# A nanobody against the gliding-motility protein MglA

Target, MglA from unclassified Deltaproteobacteria: MSTPLEILVYGPDDAGKRSNVGVCYESTSPQRRTGPIALLLGNGFARAYEVRPSLFRVTCPALRLTLLGSSQTPQSVRWELMRRAAGVLFVADSQRDRQNVNHRFLEDLELGLAASGREMAAVPLVLQYNKRDLRGAVGVEEMRTGLNPWFPLVPDFEAMAGVVHGPGVLDSLEGLVLRLG

Starting nanobody (VHH): QVQLVESGGGSVQAGGSLRLSCAASGRTLSFYRMAWFRQAPGKERENVAVIFPSGDTTYYAESVKGRFTISRDNAKNTVYLQMNSLKPEDTAVYYCAATRRRGPSALKPEEVDYWGQGTQVTVSS

Predicted structure:
Amino acid sequence: MSTPLEILVYGPDDAGKRSNVGVCYESTSPQRRTGPIALLLGNGFARAYEVRPSLFRVTCPALRLTLLGSSQTPQSVRWELMRRAAGVLFVADSQRDRQNVNHRFLEDLELGLAASGREMAAVPLVLQYNKRDLRGAVGVEEMRTGLNPWFPLVPDFEAMAGVVHGPGVLDSLEGLVLRLG
Amino acid sequence: QVQLVESGGGSVQAGGSLRLSCAASGRTLSFYRMAWFRQAPGKERENVAVIFPSGDTTYYAESVKGRFTISRDNAKNTVYLQMNSLKPEDTAVYYCAATRRRGPSALKPEEVDYWGQGTQVTVSS
């Protein structure tokens, strides 16, 4: 009956996007999940997983968690996914040498949304500072200063998506679901 | 507080080049969008170029594309505008600008958080 809400999981390569989707998918019972699904888009593709999570404190609609199909995904495909998105989970890498690529991907997200007439401040968006488990991770306040310039702040979360049970992943997704309503 | 100081302005013949610099003080602006504007006599101030925090994403006004290049050095808290193939219509006061506001690539003057004092560029025939 209900069409799943399209959630784009975006961010630098190897920032933990697949781990985030994996945590959500594996925490959802088998009869409430489907995937992977290939979405063919022009000369590229995206990978999606449909889930009906039951562990959130709020009633959650069916979600389609969508990832880029490869690191070489063309701009036209990336920006089409942004056009379709009901909300975005942005996964930033907390390692110091990855801060510039975090900015580059966030800037691409802003430009892609703008190309479809959408202001990033008006799109449901959550920022995730992932890889908090790594020694030398950049402090959350420093990352927030650089990546979260809005007032009021975009909701942001700490996560360790690659660690057992993926602390922070479900909190981030639930935070995004709250903004979809 | 935050100060933006432009330098590198002056007079040059048409076809010549100039490089403007904008040194920021009082705070690091590495997370700011930095920009150049210009204002010719009797005209409104117009956005010439914008550079995003990554240093890789830029915007240029159509009138300067292919001739001007904006760049930044976050370690020196400095922004540059390389101006090549200058024309008399490029004559203006050039202003450095910084903003934390988000938006599409071009900036409007009302979106700017900090302005420099300006530097004169004069291009003679």

The site on MglA spans a helical stretch from N100 to A114, a second carrying E142, T145 and G146, and the loop that follows, N148 to W150. In the starting nanobody, CDR2 lies against target R104 and E107, while F31 of CDR1 rests on target H103, T145 and G146. Binder R33 and R102 form salt bridges with target E110.

All structures here are computed, and every verdict on binding comes from a prediction about the interface rather than a measurement. Residues are numbered sequentially along each chain, without an antibody numbering scheme. Mutations are always in the binder, and each variant is compared with the parent sequence, the best design up to that point.

## CDR2 and CDR3 along the N100–A114 helix

P53->A/R102->D gives a much poorer predicted binder, and the parent sequence stays. The variant cannot be placed reliably on MglA, so only the old contacts offer clues. P53 in CDR2 merely grazes the target, whereas R102 in CDR3 pairs with target E110 and lies against P149 and W150. An aspartate there would put a negative charge near a glutamate, a plausible cause, although the two mutations are not separated.

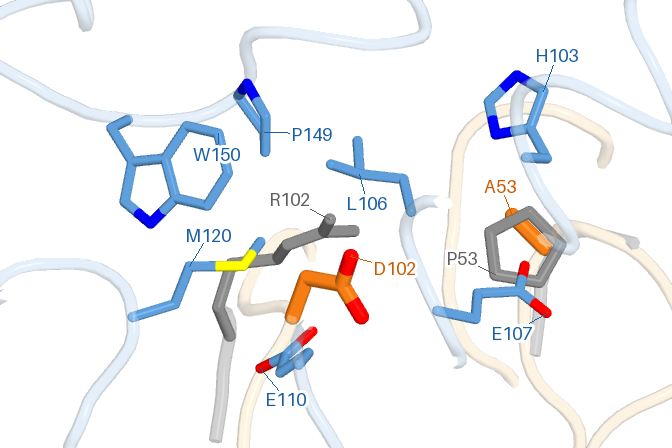
P53->A/R102->D is laid onto the parent's pose near target H103, E107, E110, P149 and W150, with old side chains gray, new ones orange and target residues blue. In every panel, a dashed line is a polar contact in that particular model; the description keeps to bonds found in a majority of the models.

P53->A/D56->Y is a better predicted binder and becomes the parent sequence. A53 makes a backbone hydrogen bond to target E107, which fits with alanine having the amide hydrogen that proline lacks. Also in CDR2, position 56 trades its salt bridge with target R104 for tyrosine packing on the same residue. An aromatic ring suits arginine's long chain and flat charged group. Either mutation, or both, may be responsible.

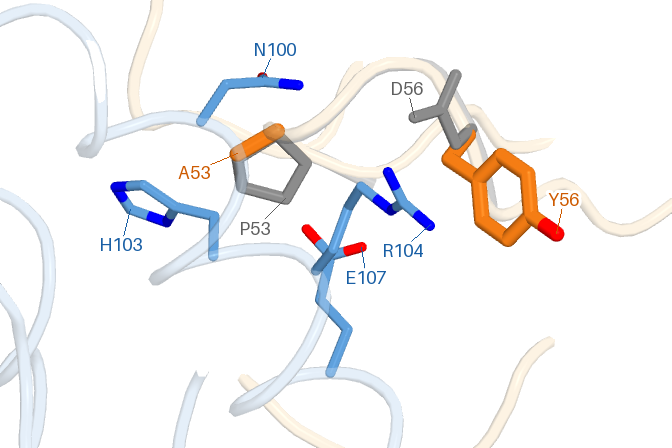
P53->A/D56->Y is shown with target N100, H103, R104 and E107.

Y56->G yields a poorer predicted binder, so the tyrosine stays. Glycine makes no lasting contact with MglA, and neighbouring binder T57 loses its hydrogen bond to target E107. The ring probably helps by covering target R104, and glycine may also loosen the loop.

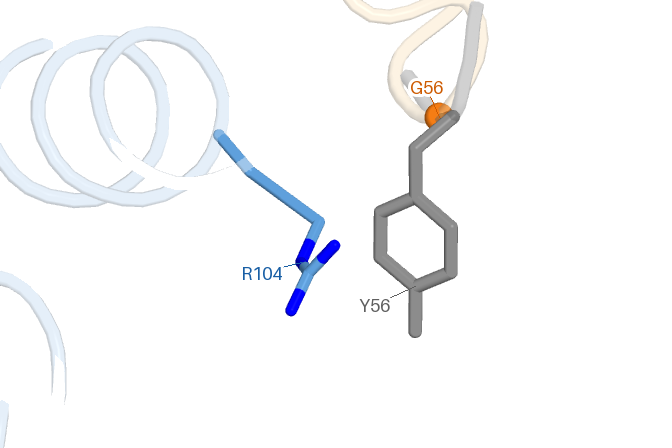
Y56->G is shown beside target R104.

With P104->V in CDR3, the nanobody is a better predicted binder, and the mutation is carried forward. The proline has no consistent contact, while valine sits against target E110, L111 and A114. Leucine and alanine offer a small nonpolar patch on this otherwise rather charged helix, and covering it with a branched hydrophobic side chain likely explains the gain.

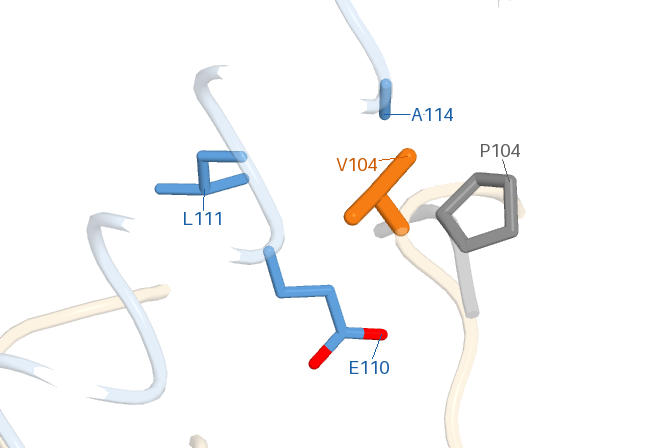
P104->V is shown with target E110, L111 and A114.

## Aromatic and polar positions across the three loops

F31->T/F52->Y makes a much poorer predicted binder and is dropped. In the parent sequence, F31 lies on target T145 and G146; the smaller threonine touches H103 and G146 instead. Position 52 in CDR2 meets target E107 with either ring, and binder R102 gains a hydrogen bond to the backbone of target L147. Losing the broad ring at 31 or accommodating a hydroxyl at 52 could be costly, but the contacts do not say which.

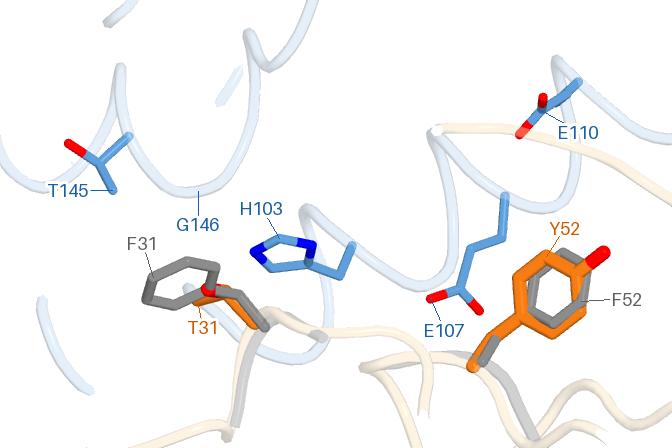
F31->T/F52->Y is shown among target H103, E107, E110, T145 and G146.

The variant F52->Y/E111->N is a much poorer predicted binder too. Y52 lies against target E107 as phenylalanine does, and binder position 111, in CDR3, has no stable target contact before or after. The contacts leave this drop unexplained, and neither mutation is kept.

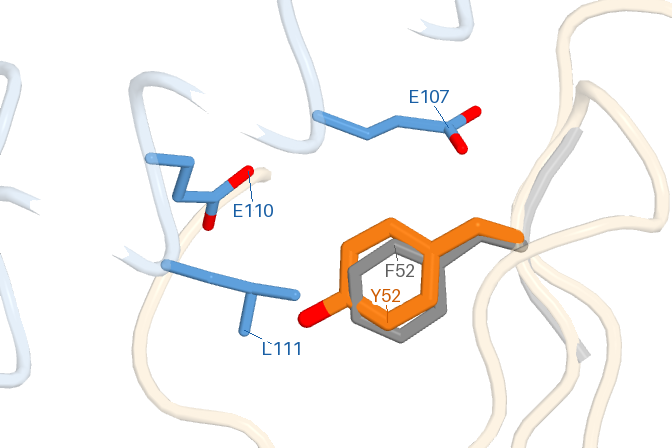
F52->Y is shown with target E107, E110 and L111.

S54->A/R100->K produces a much poorer predicted binder, with no dependable placement on the target. In the parent sequence, which stands, S54 nestles against target H103 and R104, bonds through its backbone to N100 and E107, and offers its hydroxyl to E107. Alanine removes that hydroxyl. R100 in CDR3 hydrogen-bonds to the backbone of target T145 and leans on P149, which the shorter lysine might do less well. The loss could arise in either loop.

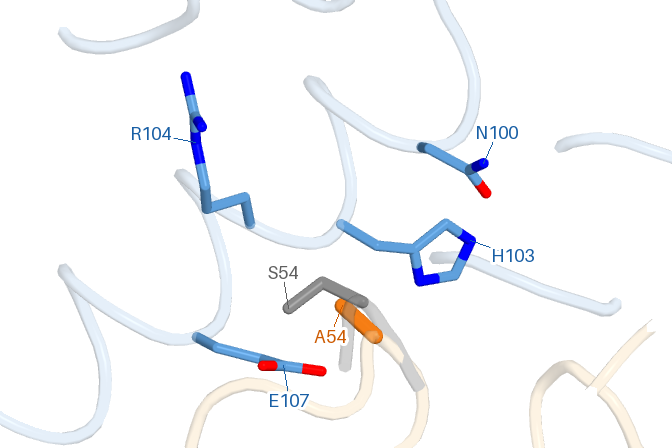
S54->A is shown with target N100, H103, R104 and E107.

After F52->G/Y56->I, the design is a much poorer predicted binder and is set aside. Its bound position is uncertain. Both CDR2 rings are gone, F52 from target E107 and Y56 from target R104. Glycine leaves a gap and isoleucine has no flat face, so the loop plausibly loses its fit to the helix, though neither mutation can be singled out.

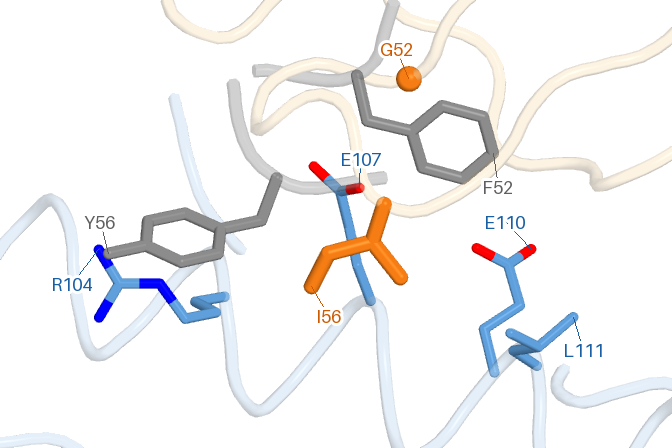
F52->G/Y56->I is shown near target R104, E107, E110 and L111.

R100->L is a poorer predicted binder, leaving the parent sequence unchanged. Leucine's side chain cannot donate arginine's hydrogen bond to the backbone of target T145, and it only brushes T145 and P149. Binder R102 picks up a hydrogen bond to the backbone of target G146, apparently without making up the difference. Position 100 seems to need reach and a polar tip.

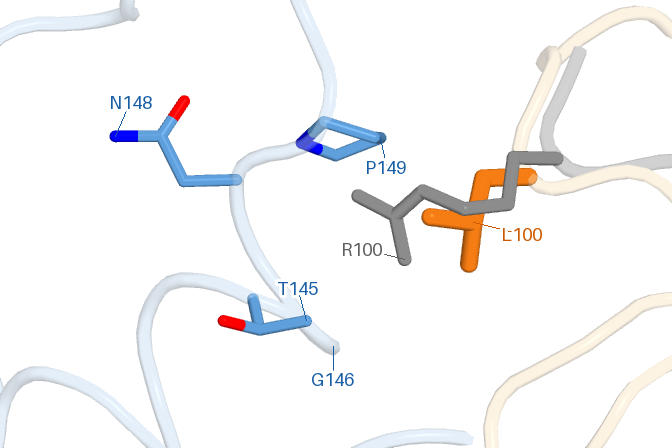
R100->L is shown with target T145, G146, N148 and P149.

## The rim and centre of the interface

On its own, E111->N gives a much poorer predicted binder, so the glutamate remains. Neither side chain holds a contact with MglA, yet binder V104 loses its packing against target E110, L111 and A114. Binder E111 may therefore support the shape of CDR3 from a distance. This mutation could also account for the drop with F52->Y/E111->N, which leaves the effect of F52->Y unresolved.

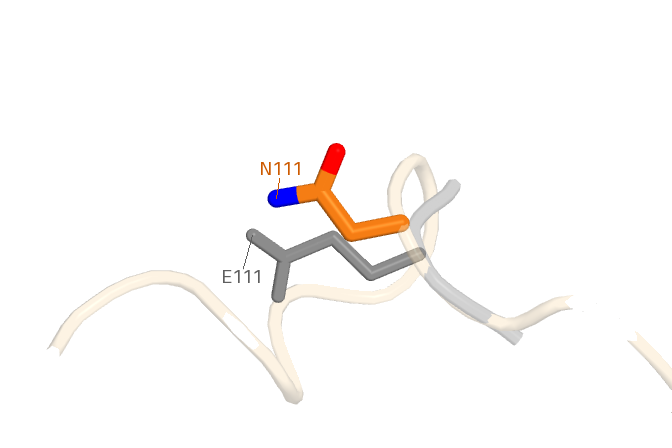
E111->N is shown with no target residue near enough to draw.

A53->N/G103->K is a much better predicted binder, and both mutations enter the parent sequence. N53 keeps the backbone hydrogen bond to target E107 and adds packing against target H103. K103 in CDR3 keeps glycine's backbone bond to target E110. Meanwhile, binder T57 loses its hydrogen bond to target E107, and binder R102 stops packing against target E110. Asparagine may fill space that alanine leaves empty, and lysine may steady the loop or complement the nearby glutamates, although it forms no salt bridge. The credit cannot be divided between them.

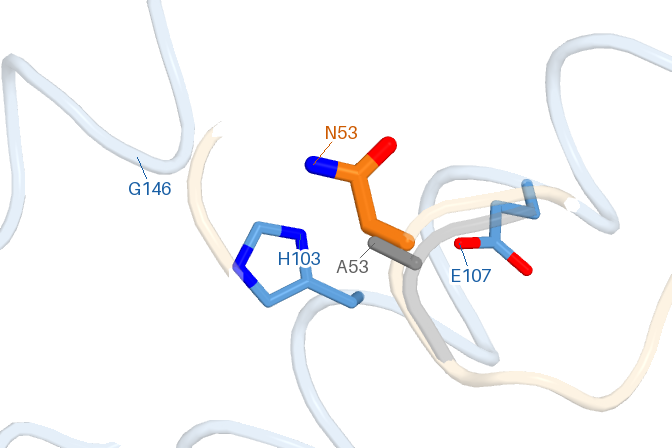
A53->N is shown with target H103, E107 and G146.

## CDR1 and its neighbours

F31->Y/R100->K results in a much poorer predicted binder and is not kept. F31 now spans target E142, T145 and G146, but tyrosine retains only T145. K100 preserves both the hydrogen bond to the backbone of target T145 and the contact with P149. This suggests that the added hydroxyl displaces the ring at 31. However, both variants containing K100 fare badly, so lysine may share the blame.

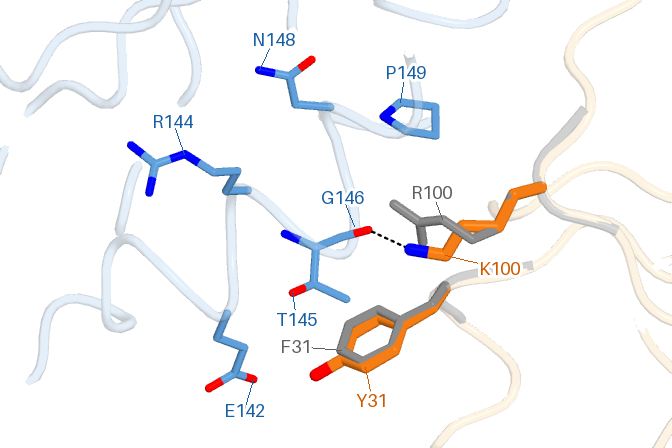
F31->Y/R100->K is shown near target E142, T145, G146 and P149.

With S30->D in CDR1, the variant is a poorer predicted binder, and serine stays. Either residue only skims target H103, and binder T57 regains its hydrogen bond to target E107. These contacts do not account for the decline.

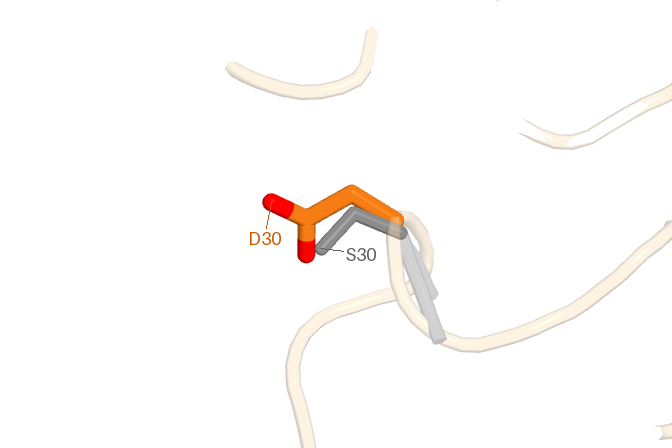
S30->D is shown without target residues, as none lies close enough.

S54->K/Y56->M makes a much poorer predicted binder and is discarded. No trustworthy complex emerges. Lysine puts a long side chain where serine fits closely among target N100, H103, R104 and E107, and it removes the hydroxyl that bonds to E107. Methionine replaces the ring lying on target R104. Both are reasonable suspects, and the missing hydroxyl is shared with the earlier S54->A variant.

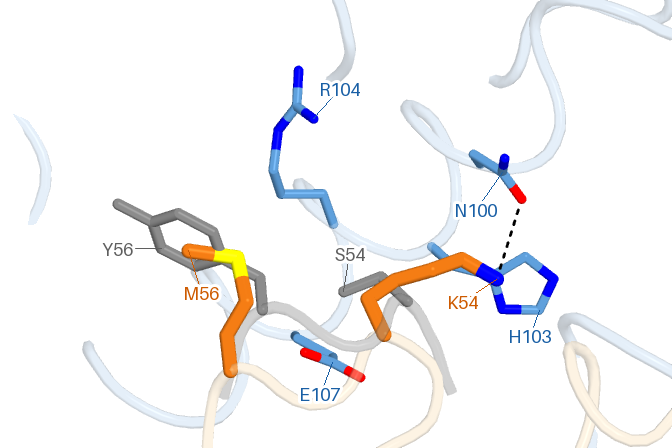
S54->K/Y56->M is shown with target N100, H103, R104 and E107.

F31->L/R33->S is a much poorer predicted binder, so the parent sequence holds. This variant also lacks a well-defined position on MglA. Serine cannot replace the salt bridge from binder R33 to target E110, and leucine may cover target E142, T145 and G146 less well than a flat ring. Their separate costs are unknown.

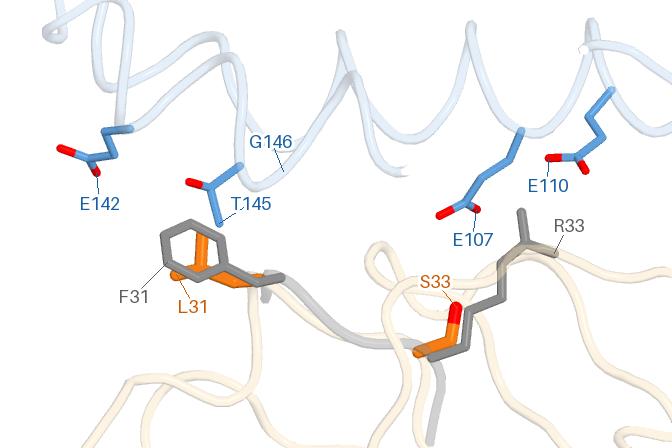
F31->L/R33->S is shown among target E107, E110, E142, T145 and G146.

## The whole interface

The best design carries P53->N/D56->Y/G103->K/P104->V. It is a much better predicted binder than the starting nanobody, and its interface is modelled with confidence.

Final sequence: QVQLVESGGGSVQAGGSLRLSCAASGRTLSFYRMAWFRQAPGKERENVAVIFNSGYTTYYAESVKGRFTISRDNAKNTVYLQMNSLKPEDTAVYYCAATRRRKVSALKPEEVDYWGQGTQVTVSS

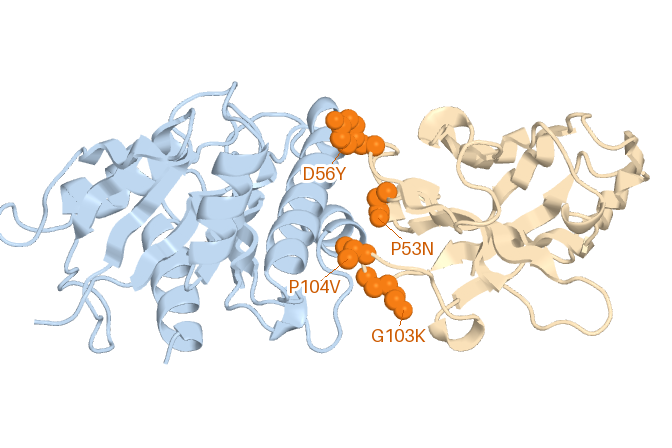
The final complex is shown with the target pale blue, the binder pale orange and the side chains that differ from the start as orange spheres.

Along the target's N100–A114 helix, the predictions favor hydrogen bonds to E107 surrounded by close packing. In the binder, that means a free backbone amide at 53, as in asparagine, a small hydroxyl side chain at 54, and aromatic rings at 52 and 56, the latter over target R104. Target E110 is met by binder R33 and the backbone of K103, while a compact hydrophobic residue at binder 104 covers target L111 and A114.

On the other side of the site, they favor binder F31 over target E142, T145 and G146, a long hydrogen-bond donor at binder 100, preferably arginine, and binder R102 against target P149 and W150.

Single mutations support the choices at binder 56, 100 and 104, and argue for keeping S30 and E111 despite their little or no contact with MglA. The other preferences rest on paired mutations and are less certain. The predictions discourage stripping away the rings, replacing S54, removing or reversing positive charge near target E110, and assuming that a CDR3 residue is free to change because it does not touch the target.